Fitting a nanobody to 3-hydroxyacyl-ACP dehydratase

How does a binder cover greasy side chains without stranding the acids and backbone groups between them? That is the problem at this site on 3-hydroxyacyl-ACP dehydratase from a Cyclobacteriaceae bacterium, since polar groups taken out of water need new partners. Every structure and binding effect here is computed, and none is measured.

The target is: MTAIENLIPQRAPMIMIDDLVVASADKAVTKYRVKKNNVFLTDNGYFNESGLVENIAQTAAAQAGYMAHVNGISPAVGFIAAINALEVYDLPCVNSTVETTVTVTNRVFDVVIIEGTVEQNEKLLCRCKMKIFIKPG

The starting nanobody is: EVQLVESGGGLVQAGGSLRLSCAASGSFSDVYNSGWYRQAPGKQRVVVASIILGDYTVYSNSVKGRFTISRDNAKNTVYLQMNSLKPEDTAVYYCWLRTSGGKYYWGQGTQVTVSS

This is the structural model for those sequences.
Amino acid sequence: MTAIENLIPQRAPMIMIDDLVVASADKAVTKYRVKKNNVFLTDNGYFNESGLVENIAQTAAAQAGYMAHVNGISPAVGFIAAINALEVYDLPCVNSTVETTVTVTNRVFDVVIIEGTVEQNEKLLCRCKMKIFIKPG
Amino acid sequence: EVQLVESGGGLVQAGGSLRLSCAASGSFSDVYNSGWYRQAPGKQRVVVASIILGDYTVYSNSVKGRFTISRDNAKNTVYLQMNSLKPEDTAVYYCWLRTSGGKYYWGQGTQVTVSS
């Protein structure tokens, strides 16, 4: 299994991240090369808005999985309750690489608020906020 | 187990319309994202349309303005209204569903054939 497959439950063809390159309690960064067989690839070769949002969600899941692993605890299950302030400025093409940053902006009881951004070549492609309910696994 | 059943496909003349339905059954958490992709013979699968959290709709450029995705939460059903059909829309259409907890499901597909 790849390292990502140990951190998130999704499997091919629904994996939207390749590498977790930064992980801490408050921040995670992933990289992803858009695959030709991706289910969110448009017929003119672009990774669409649903794919970008899923890439952000999987980055948050990978962060949580990594933090659970290094702390020696069972991974909790995260439930996406809301996506707010979704703005998509551009779409990445097939075979290009994106870098996604998730920042935890608030934690209150079983609720985590994150802000996600997707960038390519110093250009912001997408941003959103997600409200995630955490339940013990 | 969640099961997705597509219906509404068939043979239609160019310029015609079809409405696809995807009914979900079983026990699962709330739906975060659902949609349709299609695959023509010998081609890669491509996204057609999707809904994020029931109200943010996304369409591929090739279908925008002709197709409309909608969801009936009470019936756990996703619809794809396809108007002004073209022969290049011929494909097997698959619905998919992502739960808020991160599980993906997809159906076995329904054939759409558009004759010229």

Numbering is sequential along each chain, with no antibody scheme, and residues belong to the nanobody unless marked as the target's. Each round is compared with the working design, the best so far.

Is binding enhanced by S29→I + Y56→H + V58→Y? Yes, the prediction improves, and all three swaps are kept. In CDR2, H56 still rests on target L86, while Y58 keeps target E49 but leaves target N48. In CDR1, I29 loses target F79, and the unchanged N33 gains hydrogen bonds to target S50. No single swap can take the credit.

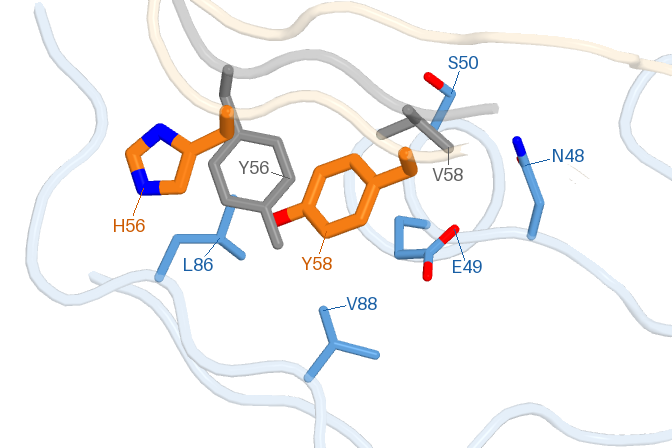
V58→Y and Y56→H near target N48, E49 and L86, with old side chains gray, new ones orange and target residues blue. Each close-up shows one of several predicted models, with close polar atoms joined by dashes; the text counts only contacts that most of the models share.

How would H56→I change engagement with the target? It greatly weakens predicted engagement, so H56 stays. Histidine lies against target L86, whereas the isoleucine variant cannot be placed reliably. Tyrosine also makes that contact, suggesting that a flat ring fits better than a branched chain.

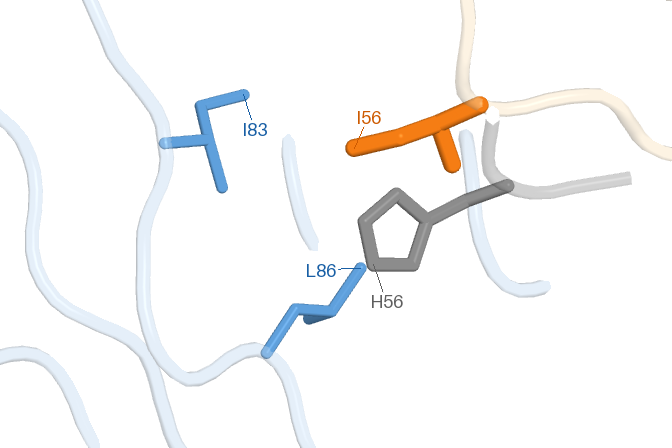
H56→I beside target I83 and L86.

How does I29→P bind compared with the working design? It is predicted to bind more tightly and is adopted. Neither residue touches the target steadily, so contacts do not explain the gain. Proline may stiffen CDR1 in a useful shape.

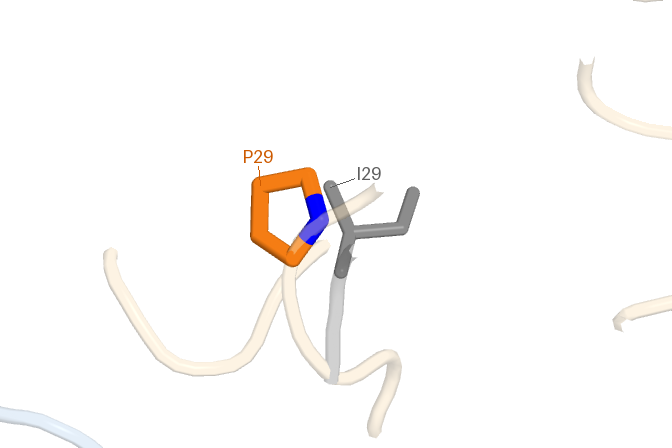
I29→P, with no target residue near enough to draw.

Would S100→E make the binder worse or better? Far worse, by prediction. This CDR3 serine sits against target F79 and I80, hydrogen-bonding backbone to backbone with the latter. With glutamate no dependable binding arrangement emerges, perhaps because a charge is costly beside those greasy residues.

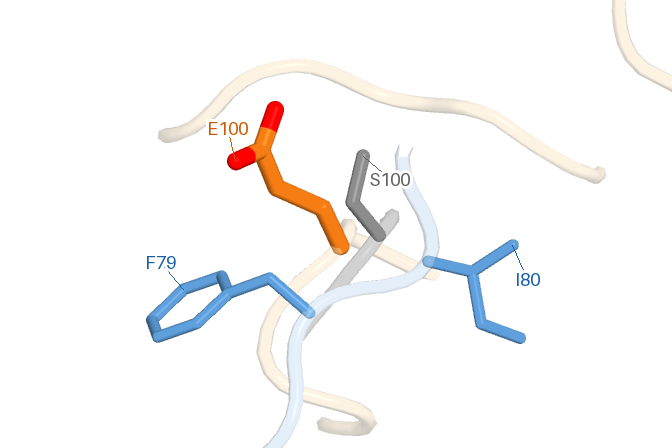
S100→E beside target F79 and I80.

What does S50→D + I52→D + G102→P do to affinity? It lowers predicted affinity. D50 preserves hydrogen bonds to target N48 and S50, but D52 loses isoleucine's contact with target V53. P102 touches target P9, Q10 and V77 but, lacking an amide hydrogen, gives up glycine's backbone bond to target Q10. Either loss could matter.

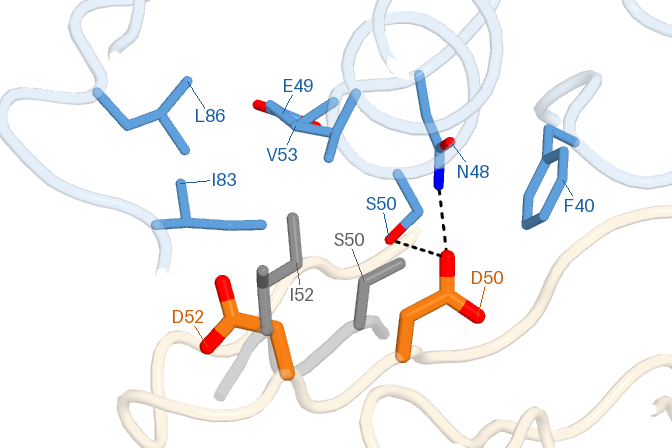
S50→D and I52→D near target N48, E49, S50 and V53.

Does Y58→F + Y104→F enhance binding? Yes, computed binding improves, and both swaps carry forward. F58 retains target E49 and L86. In CDR3, ring 104 goes from touching target M14 and F40 to touching target Q10, M14 and E54. Neither hydroxyl was hydrogen-bonded to the target just before the swap, so removing them may make burial cheaper.

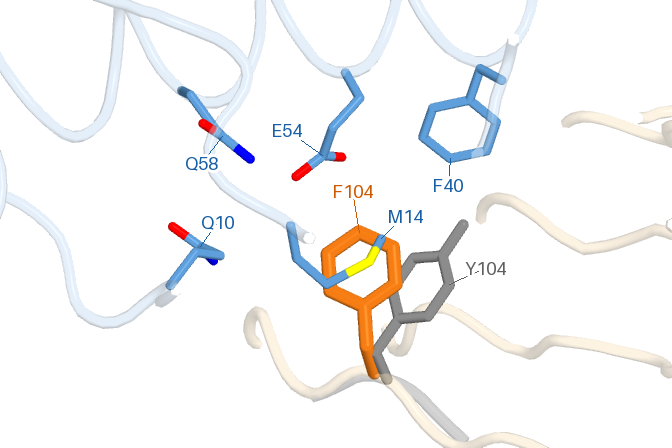
Y104→F among target Q10, M14, F40 and E54.

How would Y32→F + N33→M + G101→D alter engagement? It strengthens modelled engagement, and the trio joins the working design. F32 gives up a hydrogen bond to target E54 but stays against target V53, I80 and I83. M33 trades hydrogen bonds to target S50 for packing that extends to target V53, and D101 settles on target F79, which glycine only grazed. Together they plausibly improve the nonpolar fit.

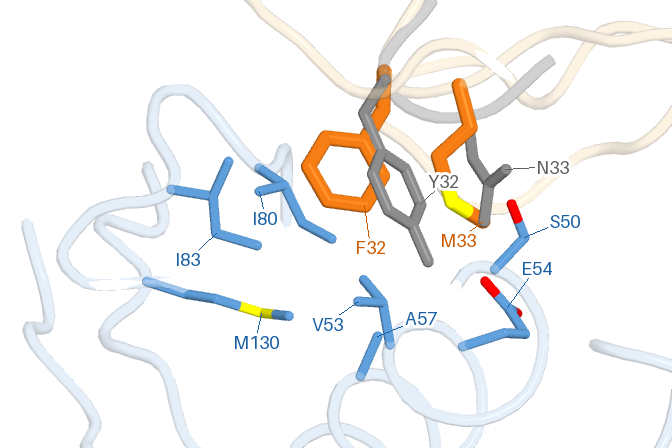
Y32→F and N33→M near target S50, V53, E54, I80 and I83.

How does I52→F + D101→F + F104→Y compare? It is expected to bind about as well as the working design, which stands. F52 leaves target I83 and adds target E49, S50 and L86, F101 adds target V77 and K135, and Y104 hydrogen-bonds to target E54. Meanwhile P29 and L53 lose their packing, so gains and losses may cancel.

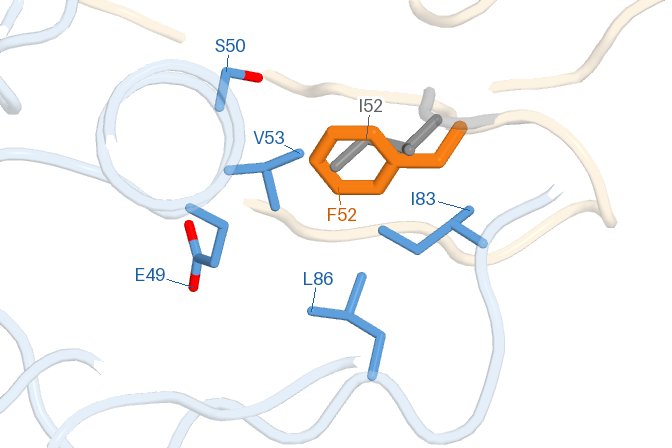
I52→F among target E49, S50, V53, I83 and L86.

Would F32→R + S50→R + R98→Y hurt or help? It hurts predicted binding badly, leaving no trustworthy model of the complex. The swaps replace a ring lying on target V53, I80 and I83, a serine bonded to target S50, and the arginine that forms a salt bridge with target E54. Any of these could be responsible.

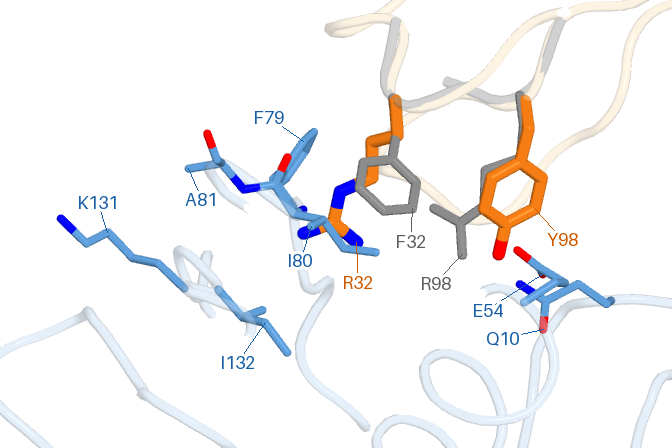
F32→R and R98→Y laid onto the earlier design's pose, near target E54, F79 and I80.

What happens to affinity with I52→L + L53→I + S100→T? Predicted affinity holds steady, and nothing is adopted. L52 keeps target V53 but loses target I83, and I53 only brushes target A82, where leucine packed. T100 preserves the backbone bond to target I80 and adds packing there, possibly offsetting those losses.

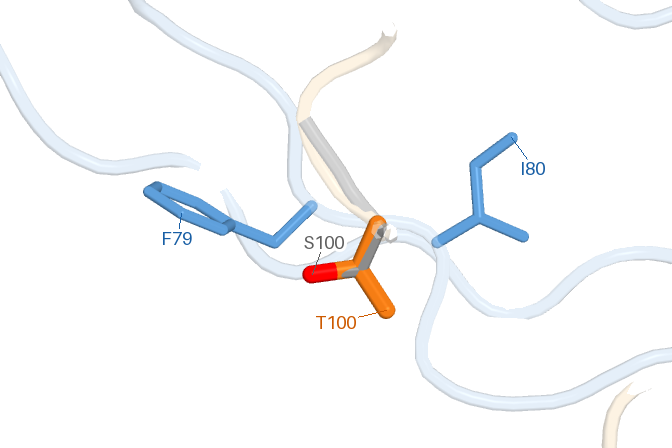
S100→T beside target F79 and I80.

Is binding improved by I52→Y + S100→R + F104→N? No, predicted binding is greatly diminished. Y52 abandons target V53 and I83 for target L86, while N104 holds target M14 but loses target F40 and E54. R100 adds hydrogen bonds to the backbone of target I80 and A81 but leaves target F79. The new bonds apparently cannot repay the lost packing.

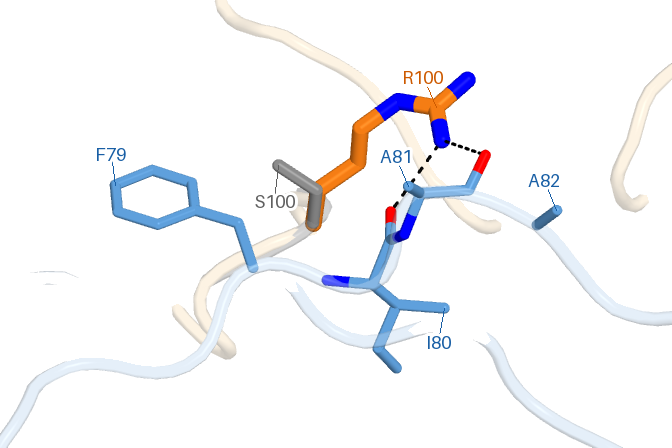
S100→R alongside target F79, I80, A81 and A82.

How would F58→L + R98→K affect engagement? It sharply weakens computed engagement. L58 exchanges target L86 for target S50, while K98 still forms the salt bridge with target E54. Keeping that charge pair is not enough, so the ring, arginine's broad tip or both may be needed.

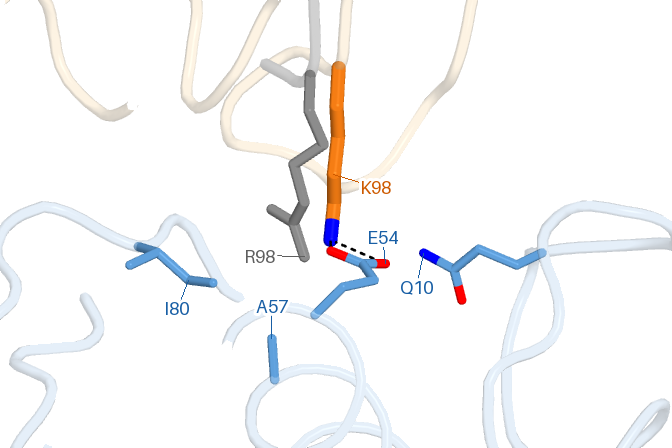
R98→K near target Q10, E54, A57 and I80.

How does G102→K bind relative to the working design? Much more weakly, in the prediction. Glycine's backbone bond to target Q10 disappears, and lysine merely skims target Q10, A61 and G78. This part of CDR3 may depend on glycine's small size or backbone freedom.

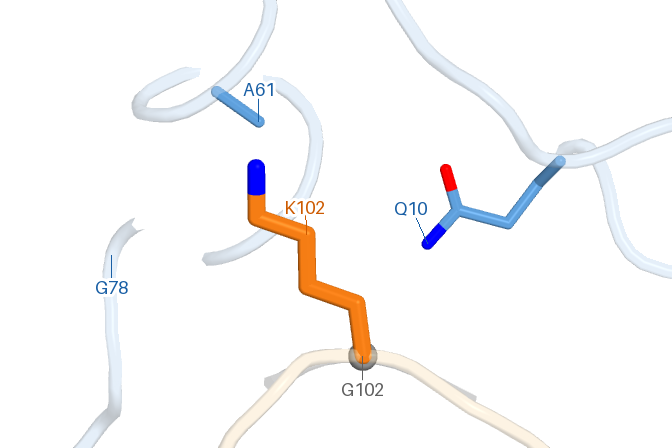
G102→K near target Q10, A61 and G78.

Would W96→Y + G102→D make binding worse or better? The prediction is worse. In CDR3, the smaller ring of Y96 keeps target F40 but loses target S50. D102 retains the backbone bond to target Q10, so the cost may lie in reduced ring coverage or in having any side chain at 102.

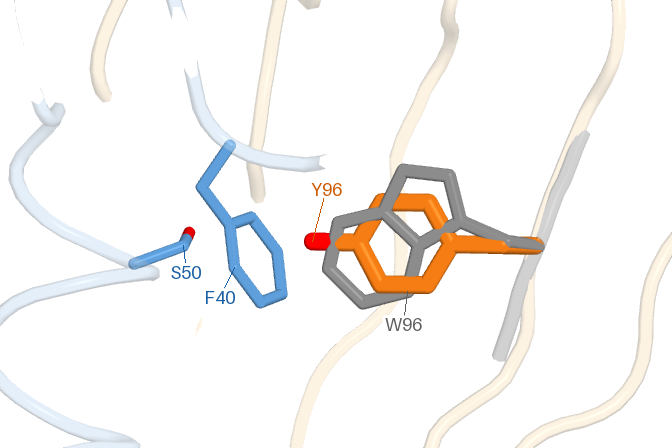
W96→Y beside target F40 and S50.

What does L53→I + S100→I do to affinity? No meaningful change is predicted, and the working design stays. I53 still meets target A82, while I100 keeps target F79 and the backbone bond to target I80, adding packing on the latter. Serine's hydroxyl therefore seems dispensable.

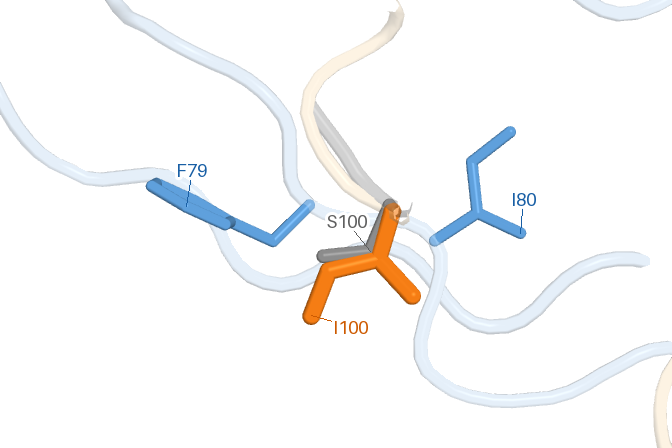
S100→I beside target F79 and I80.

Is binding enhanced by S100→N + D101→F + F104→L? No, modelled binding is diminished. N100 still hydrogen-bonds to target I80, but no longer backbone to backbone. F101 shifts from target F79 to target V77, and L104 gains target P13 while losing target F40 and E54. Their separate costs cannot be told apart.

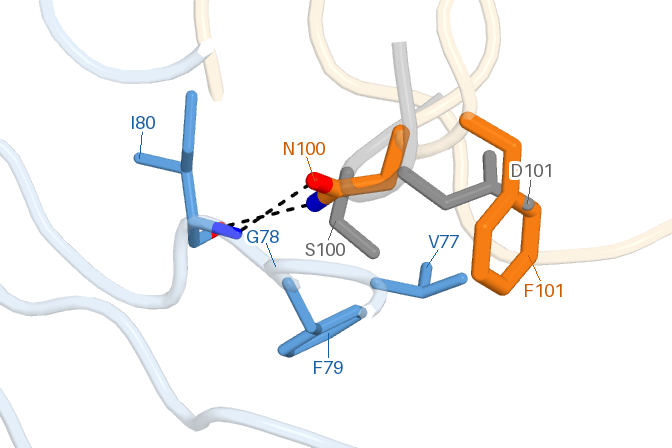
S100→N and D101→F along target V77, G78, F79 and I80.

How would S50→D + F58→K + G102→I change engagement? Predicted engagement falls steeply. D50 adds a hydrogen bond to target N48, K58 forms a salt bridge with target E49 but loses target L86, and I102 keeps the backbone bond to target Q10. The new polar links may be worth less than the ring and glycine given up.

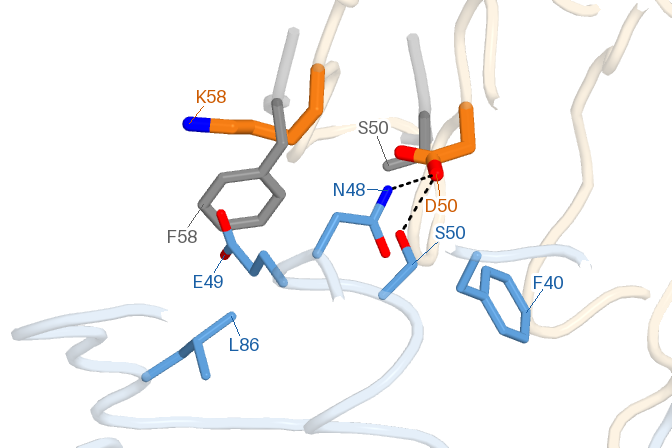
S50→D and F58→K near target N48, E49, S50 and L86.

How does F32→R + I52→N + S100→P compare with the working design? It is predicted to bind far more weakly. R32 has no lasting contact and N52 only glancing ones, so both surrender target V53 and I83. P100 keeps the backbone bond to target I80, which points toward lost hydrophobic packing, though proline may contribute.

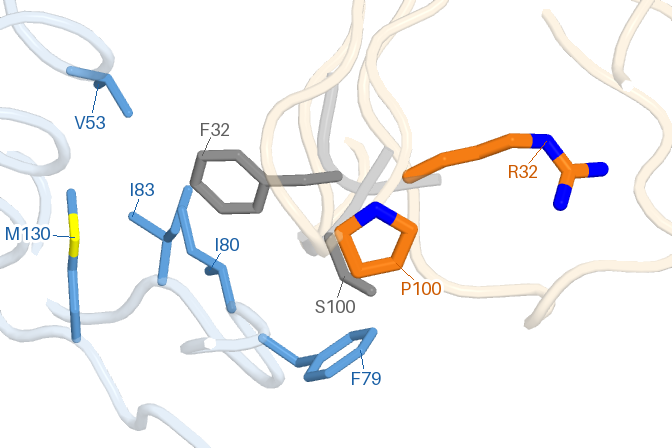
S100→P and F32→R near target V53, F79, I80 and I83.

The best design overall carries S29→P + Y32→F + N33→M + Y56→H + V58→F + G101→D + Y104→F and is predicted to bind far better than the start, in a confidently modelled complex.

Its sequence is: EVQLVESGGGLVQAGGSLRLSCAASGSFPDVFMSGWYRQAPGKQRVVVASIILGDHTFYSNSVKGRFTISRDNAKNTVYLQMNSLKPEDTAVYYCWLRTSDGKFYWGQGTQVTVSS

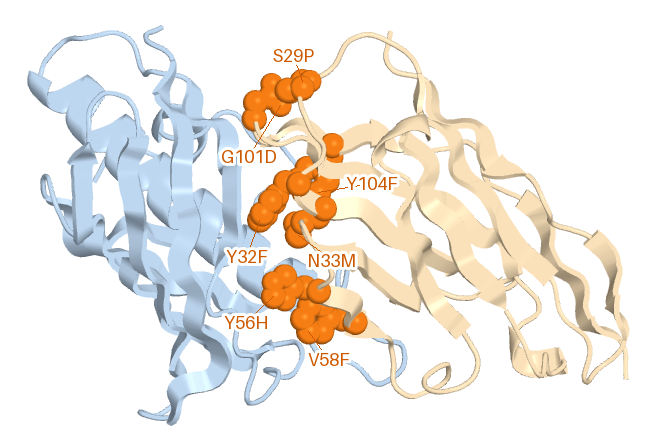
The whole final complex, with the target pale blue, the nanobody pale orange and side chains that differ from the start as orange spheres.

So what does this target want? The predictions favor nonpolar F32, M33 and I52 around target V53, rings at 56 and 58 against target L86, and aromatic W96 and F104 on target F40. They favor R98 opposite target E54, glycine at 102 beside target Q10, and proline at 29. At 100, serine, threonine and isoleucine all appear acceptable, each preserving the backbone bond to target I80. Framework V47 and W106 add contacts whose worth is untested.

The predictions disfavor isoleucine at 56, glutamate at 100 and lysine at 102, each tried alone. Combined swaps also warn against charged or strongly polar residues at 32 and 52, charges at 50, and losing the rings at 58 or 104. Extra hydrogen bonds and salt bridges appear to be poor compensation when hydrophobic packing is lost.